A binder for this site on ABC transporter G family member 3 (ABCG3) of Arabidopsis thaliana had to complement two kinds of surface at once: a helical stretch rich in leucine and tyrosine, and loops in which nonpolar side chains lay among polar groups and exposed backbone. A 91-residue minibinder, which met the site with its first and third helices, was varied one edit at a time. All structures and binding effects described here were predicted by computation, and none was measured.

Target sequence: IAWKDLTVTMKGKRKYSDKVVKSSNGYAFPGTMTVIMGPAKSGKSTLLRALAGRLPPSAKMYGEVFVNGSKSHMPYGSYGFVERETQLIGSLTVREFLYYSALLQLPGFLFQKRSVVEDAIQAMSLSDYANKLIGGHCYMKGLRSGERRRVSIARELVMRPHILFIDEPLYHLDSVSALLMMVTLKKLASMGCTLVFTIYQSSTEVFGLFDRICLLSNGNTLFFGETLACLQHFSNAGFPCPI

Starting binder sequence: SPEEALEDLQELSRKIIRLTRELGRALLLAKQGDPEEALRKIEDLERKIEELEDEIGKYSPLRAKNLREEVEKLREWIEYIRKLIEELLRE

Here is the predicted structure of the unmutated complex.
């Protein structure tokens, strides 16, 4: 996937349009992790949604998005989008939640949906938790936040997407859970899934796992390139790298 | 007593789990070709959830917050599944 001169405007509260993403350019290679980084209100989530075709009705997109060199919409079911906060049903086990999610989203025979669910469980390192209640509070104990976040991603994997967009996969995770998440995502990418996701900030250990960085500030792309080139760019300019 | 309230809230949690599984069975039934019976099961679940919400409402908002959130999620899932079943019945 690639984007060229991508601009997104949004209606403000007073019916004025604001440029939230300003002439951004970039790309993500198949089977790699491309990370959009930036502070709050940098436009990173808006850029992610623009690439996924998930902009709200109040937004307008200008510029071009290319998938495999073609100016086309991504086919239905060819991509996944994981929201920053995903509604999980704490009263289901991991396997149940993924199975019922597959039943709602996929046509086809019931046995095919079981296979897709088991693949998603394994891909997100959830095998030891598959029959465990999702939970999430004191009267319904279950998974920790890192495991629940991996369930939210596994839910999208049941669609077997070629490209997976994730809004803040590390949201509210501690450093150990965040590292495990990124190692898991790196492995998923190496198996052929193209990953594009947003990150507010990362540790040094996590930063080293990214293949490419798109750095945003106030809608402007300050840097796009490989992780090592990102460090050299900011060192040469005298600005600290956002890690 | 505080111990009785905790036990009651834990029992309400188990009821939520059972109702959620009944919802999953209703979805499966609809997908297996009986959307009319699935809809009847959904309507029965909605009644049971109203009763459950009344029971949860006997406790302070702070004490029962997590259970109310789980029931709200269940209601959202029921509404989504109901719409799916209604579309199947129109075909």
């Amino acid at each position: 996937i690639a984007w060229k001169d991508l601009t997104v405007t949004m209606k403000g509260k007073r019916k004025y349009s604001d440029k939230v993403v300003k002439s951004s350019n970039g790309y993500a290679f198949p089977g790699t992790m491309t990370v959009i980084m930036g502070p709050a209100k940098s436009g990173k989530s808006t850029l992610l949604r623009a690439l996924a075709g998930r902009l709200p009705p109040s937004a307008k997109m200008y510029g071009e998005v290319f998938v495999n060199g073609s100016k086309s919409h991504m086919p239905y079911g060819s991509y996944g989008f994981v929201e920053r906060e995903t509604q999980l049903i704490g009263s289901l086990t991991v396997r149940e939640f993924l199975y019922y999610s597959a039943l709602l989203q996929l046509p086809g025979f019931l046995f095919q949906k079981r296979s897709v669910v088991e693949d998603a469980i394994q891909a997100m390192s959830l095998s030891d938790y598959a029959n465990k209640l999702i939970g999430g509070h004191c009267y319904m104990k279950g998974l920790r936040s890192g495991e629940r976040r991996r369930v939210s991603i596994a839910r999208e994997l049941v669609m077997r997407p070629h490209i997976l967009f994730i809004d803040e996969p590390l949201y509210h995770l501690d450093s150990v859970s965040a590292l495990l998440m990124m190692v898991t995502l790196k492995k998923l990418a190496s198996m052929g899934c193209t990953l594009v996701f947003t990150i507010y900030q990362s540790s040094t250990e996590v930063f080293g796992l990214f293949d490419r960085i798109c750095l945003l500030s106030n809608g402007n792309t300050l840097f796009f390139g490989e992780t090592l080139a990102c460090l050299q760019h900011f060192s040469n300019a005298g600005f600290p790298c956002p890690i | 007593s505080p111990e009785e309230a905790l036990e009651d809230l834990q029992e309400l949690s188990r009821k939520i789990i059972r109702l959620t599984r009944e919802l999953g069975r209703a979805l499966l039934l609809a997908k297996q070709g009986d959307p009319e019976e699935a809809l009847r099961k959904i309507e029965d679940l909605e009644r049971k959830i109203e009763e459950l919400e009344d029971e949860i409402g006997k406790y302070s908002p702070l004490r029962a917050k997590n259970l109310r959130e789980e029931v709200e999620k269940l209601r959202e899932w029921i509404e989504y599944i109901r719409k799916l079943i209604e579309e199947l019945l129109r075909e």

The first trial made the edit G24L in helix 1 of the binder, where glycine only grazed target Y100. Compared with the starting design, the variant showed essentially no change in predicted affinity, and the edit was not kept. Leucine rested against Y100, but hydrogen bonds from helix 3 were both gained and lost, which may have left no net benefit.

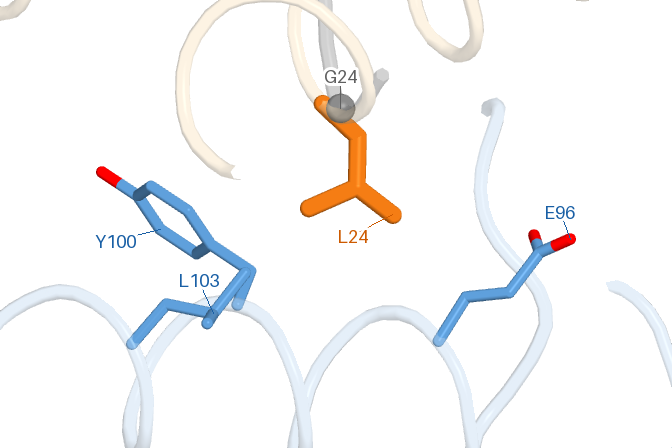
The G24L edit, with the old side chain in gray, the new one in orange, and target E96, Y100 and L103 in blue. These views use one predicted model apiece and draw its polar contacts as dashes; the discussion ignores those that don't recur across predictions.

G24M replaced the same glycine with a longer, flexible side chain. In silico, affinity declined relative to the starting design. Methionine reached target L92 and Y100, but the binder shifted, and its S13 and I16 lost their respective contacts with target Y139 and M140. The added contact was perhaps too little to repay that displacement.

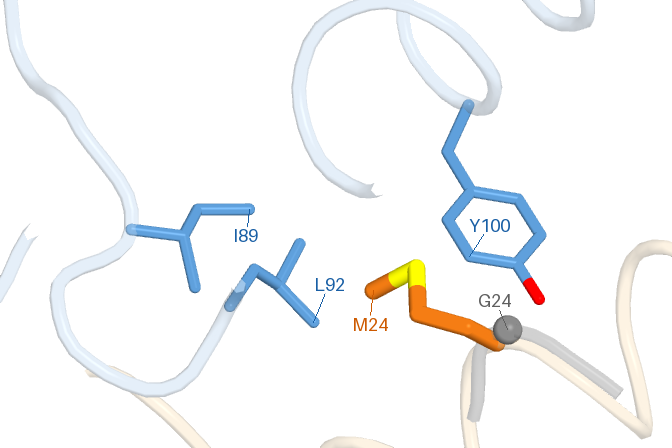
G24M beside target I89, L92 and Y100.

I17F enlarged a helix 1 isoleucine that lay against target S91 and L133. The variant was predicted to bind about as well as the starting design, so isoleucine stayed. The ring kept both contacts and added target M140, a gain possibly offset by losses nearby, including the hydrogen bond from binder T20 to target S91.

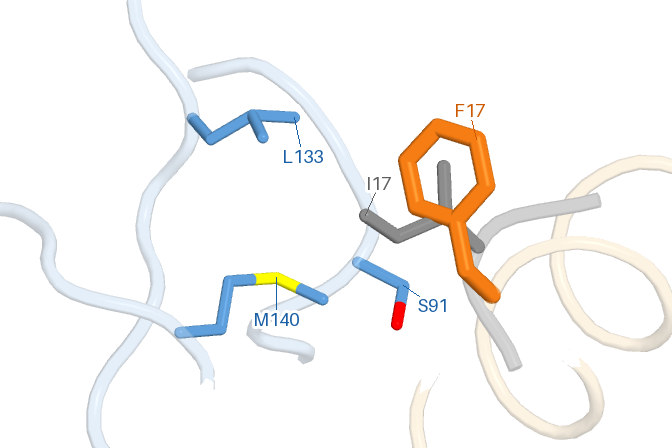
I17F with target S91, L133 and M140.

G24F put an aromatic ring in place of the glycine at the edge of target Y100. Compared with the starting design, this binder showed a gain in predicted affinity and became the best design so far. Phenylalanine contacted target I89, L92 and Y100. The binder shifted and gave up the same contacts as it had with methionine, which suggested that a broad, rigid ring covered this hydrophobic patch well enough to outweigh the cost.

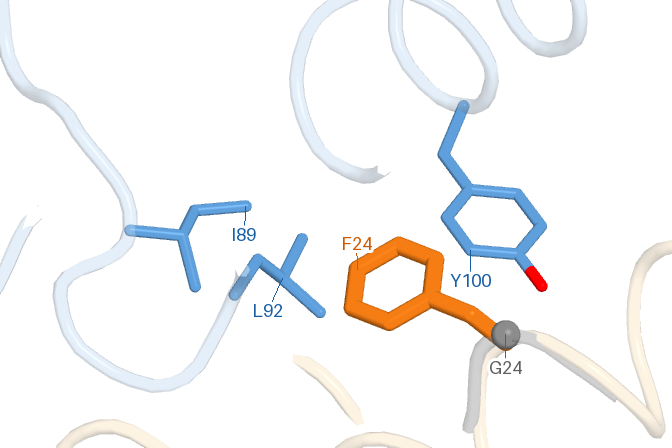
G24F beside target I89, L92 and Y100.

With F24 in place, T20Y altered a helix 1 threonine that touched target S91 and L92. Computed affinity fell relative to the best design so far, and threonine was retained. Tyrosine met target I89 and S91 but no longer L92, while binder E70 lost its packing against target H137. The ring may have been too bulky to sit so close to the loop.

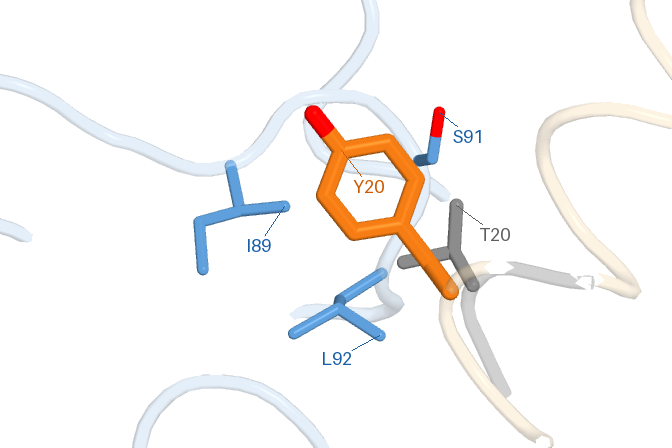
T20Y with target I89, S91 and L92.

N66E introduced a negative charge in helix 3, where the asparagine now lay against target C138. The modelled result was about the same binding, and the edit was set aside. Glutamate also touched C138, apparently finding no partner for its charge.

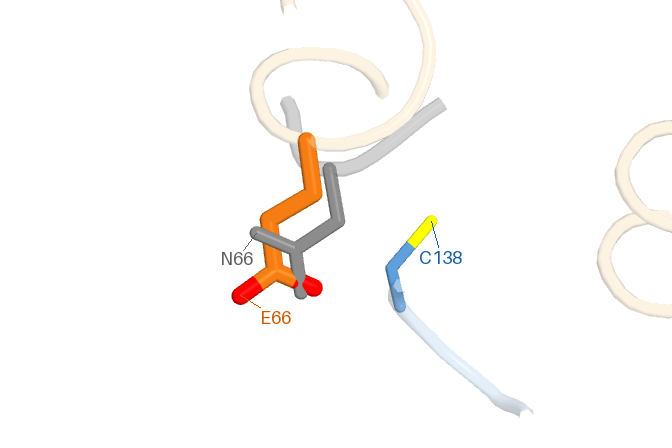
N66E next to target C138.

N66Y exchanged that asparagine beside target C138 for tyrosine. Against the best design so far, the variant gained predicted affinity, and Y66 was carried forward with F24. The ring spanned target H137 and C138, while binder S13 recovered its contact and hydrogen bond with target Y139. A wider aromatic surface probably seated this loop better than asparagine or glutamate could.

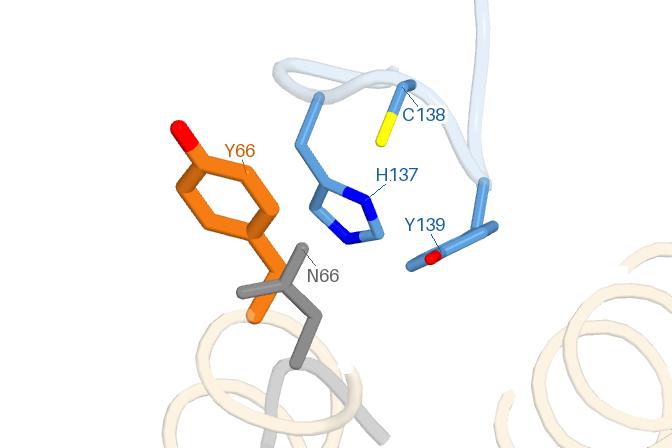
N66Y with target H137, C138 and Y139.

S13L changed the helix 1 serine that touched target Y139 and hydrogen-bonded to its backbone. In silico, affinity dropped below that of the best design so far, and the edit was discarded. Leucine contacted target H137 and M140 instead, and binder T20, L27 and K31 lost contacts farther along the helix. Its bulk may have disturbed the seating of helix 1.

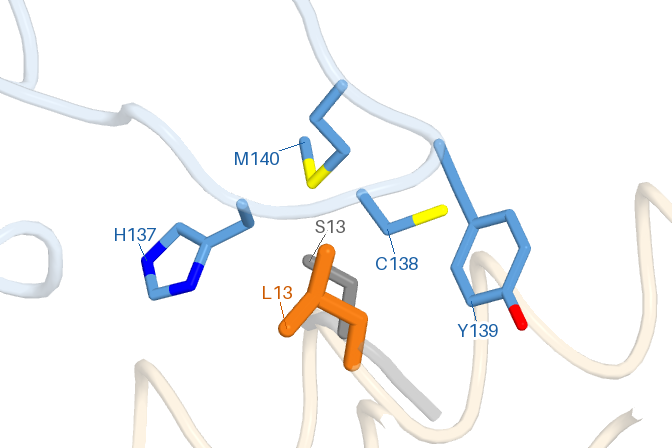
S13L among target H137, C138, Y139 and M140.

R21K replaced the helix 1 arginine that formed a salt bridge with target E96. Binding was predicted to be about the same, so arginine remained. Lysine lay against E96 and preserved the salt bridge, suggesting that either positive side chain could serve.

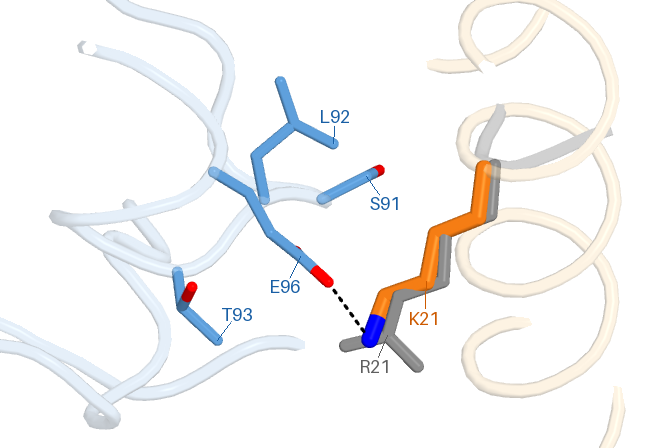
R21K with target S91, L92, T93 and E96.

T20V swapped a hydroxyl for a methyl group on the threonine adjoining target S91 and L92. Compared with the best design so far, the binder showed a large loss of predicted affinity, and the edit was rejected. Valine touched the same residues, although binder S13, I17 and F24 lost their packing against target Y139, L133 and L92, respectively. The hydroxyl may have suited this partly polar loop, as its hydrogen bond to S91 in the starting design hinted, but the local contacts did not explain the size of the loss.

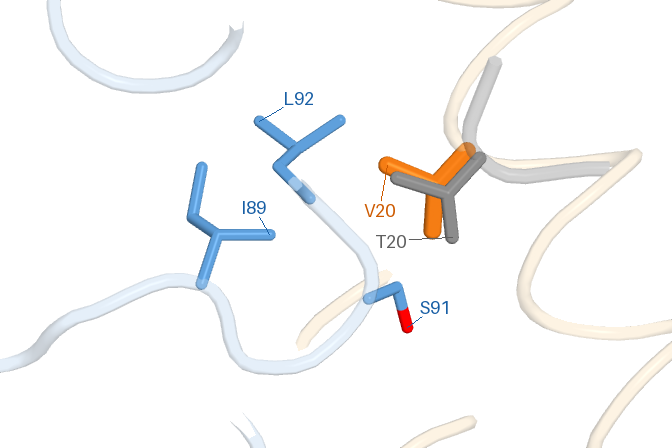
T20V with target I89, S91 and L92.

S13V placed a branched, nonpolar side chain where serine bonded to the backbone of target Y139. Modelled affinity declined relative to the best design so far, which therefore stood. Valine touched target Y139 and M140 without that hydrogen bond, and binder L6 and R63 also lost their contacts with Y139. Branching close to the helix probably crowded the target loop.

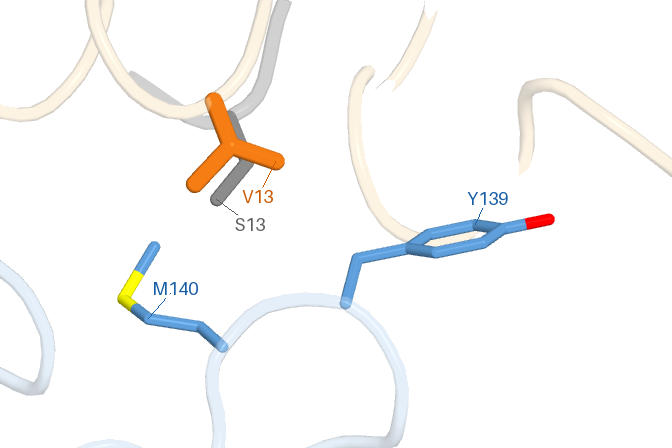
S13V beside target Y139 and M140.

S13A removed the hydroxyl from the same serine facing target Y139. This variant was predicted to bind better, and A13 joined F24 and Y66 in the best design so far. Alanine contacted target Y139 and M140, as valine had, but left the other contacts intact. The hydrogen bond thus appeared dispensable when the replacement was small, and alanine's preference for helices may also have helped.

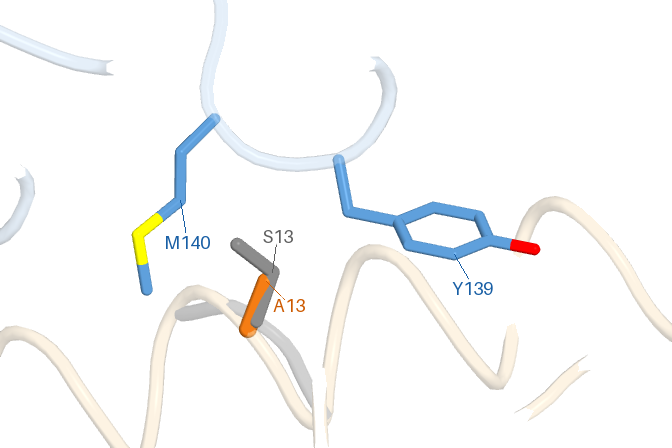
S13A beside target Y139 and M140.

F24V shortened the binder side chain that bridged target I89, L92 and Y100. In comparison with the best design so far, the variant lost predicted affinity, so phenylalanine was kept. Valine reached L92 and Y100 but not I89, and binder K31 and W77 parted from target L103 and L104, respectively. Of the residues tried here, only phenylalanine extended to I89, a plausible source of its advantage.

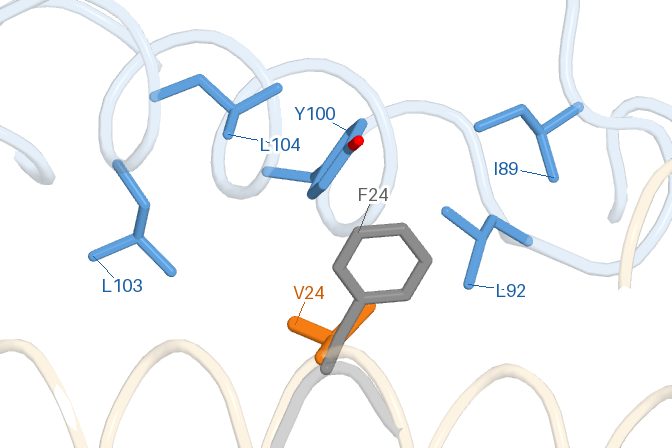
F24V with target I89, L92, Y100, L103 and L104.

K31I replaced a helix 1 lysine that leaned on target L103 and hydrogen-bonded to its backbone. In silico, affinity fell relative to the best design so far, and lysine was retained. Isoleucine still touched L103, but the hydrogen bond disappeared, as did the contact between binder L28 and that leucine. Lysine likely suited the position by combining a nonpolar stem with an amine able to reach a backbone carbonyl.

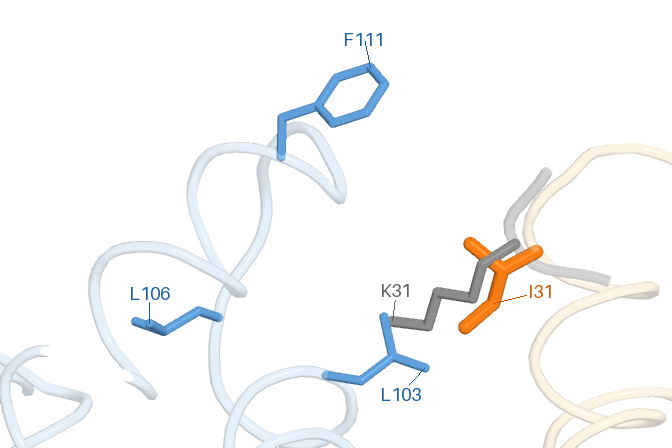
K31I with target L103, L106 and F111.

The best design overall carried S13A, G24F and N66Y. It was predicted to bind far better than the starting design, although confidence in its modelled interface was moderate.

Final binder sequence: SPEEALEDLQELARKIIRLTRELFRALLLAKQGDPEEALRKIEDLERKIEELEDEIGKYSPLRAKYLREEVEKLREWIEYIRKLIEELLRE

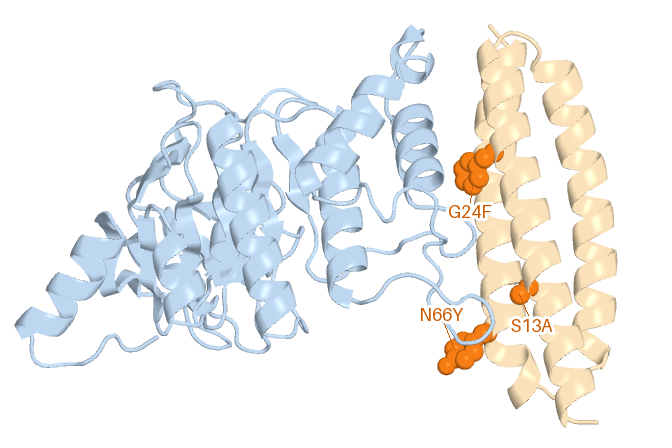
The whole final complex, with the target in pale blue, the binder in pale orange, and the side chains that differ from the start as orange spheres.

Taken together, the predictions favored aromatic side chains at two binder positions: phenylalanine at 24, across target I89, L92 and Y100, and tyrosine at 66, against target H137 and C138. Where helix 1 ran close to the target loops, they favored small residues, namely alanine at 13 beside Y139 and M140, and threonine at 20 beside S91 and L92. Lysine was preferred at 31 for the backbone of target L103, and either arginine or lysine served at 21 opposite target E96. Binder L6, L9, I16, I17, L27, L28, L67 and W77 supplied the surrounding nonpolar contacts, though only position 17 among them was varied.

The predictions argued against leucine or valine at 13, methionine or valine at 24, isoleucine at 31, and tyrosine or especially valine at 20. Leucine at 24, phenylalanine at 17 and glutamate at 66 brought no evident benefit. Added hydrophobic surface appeared to raise predicted affinity only where its size and shape matched the target.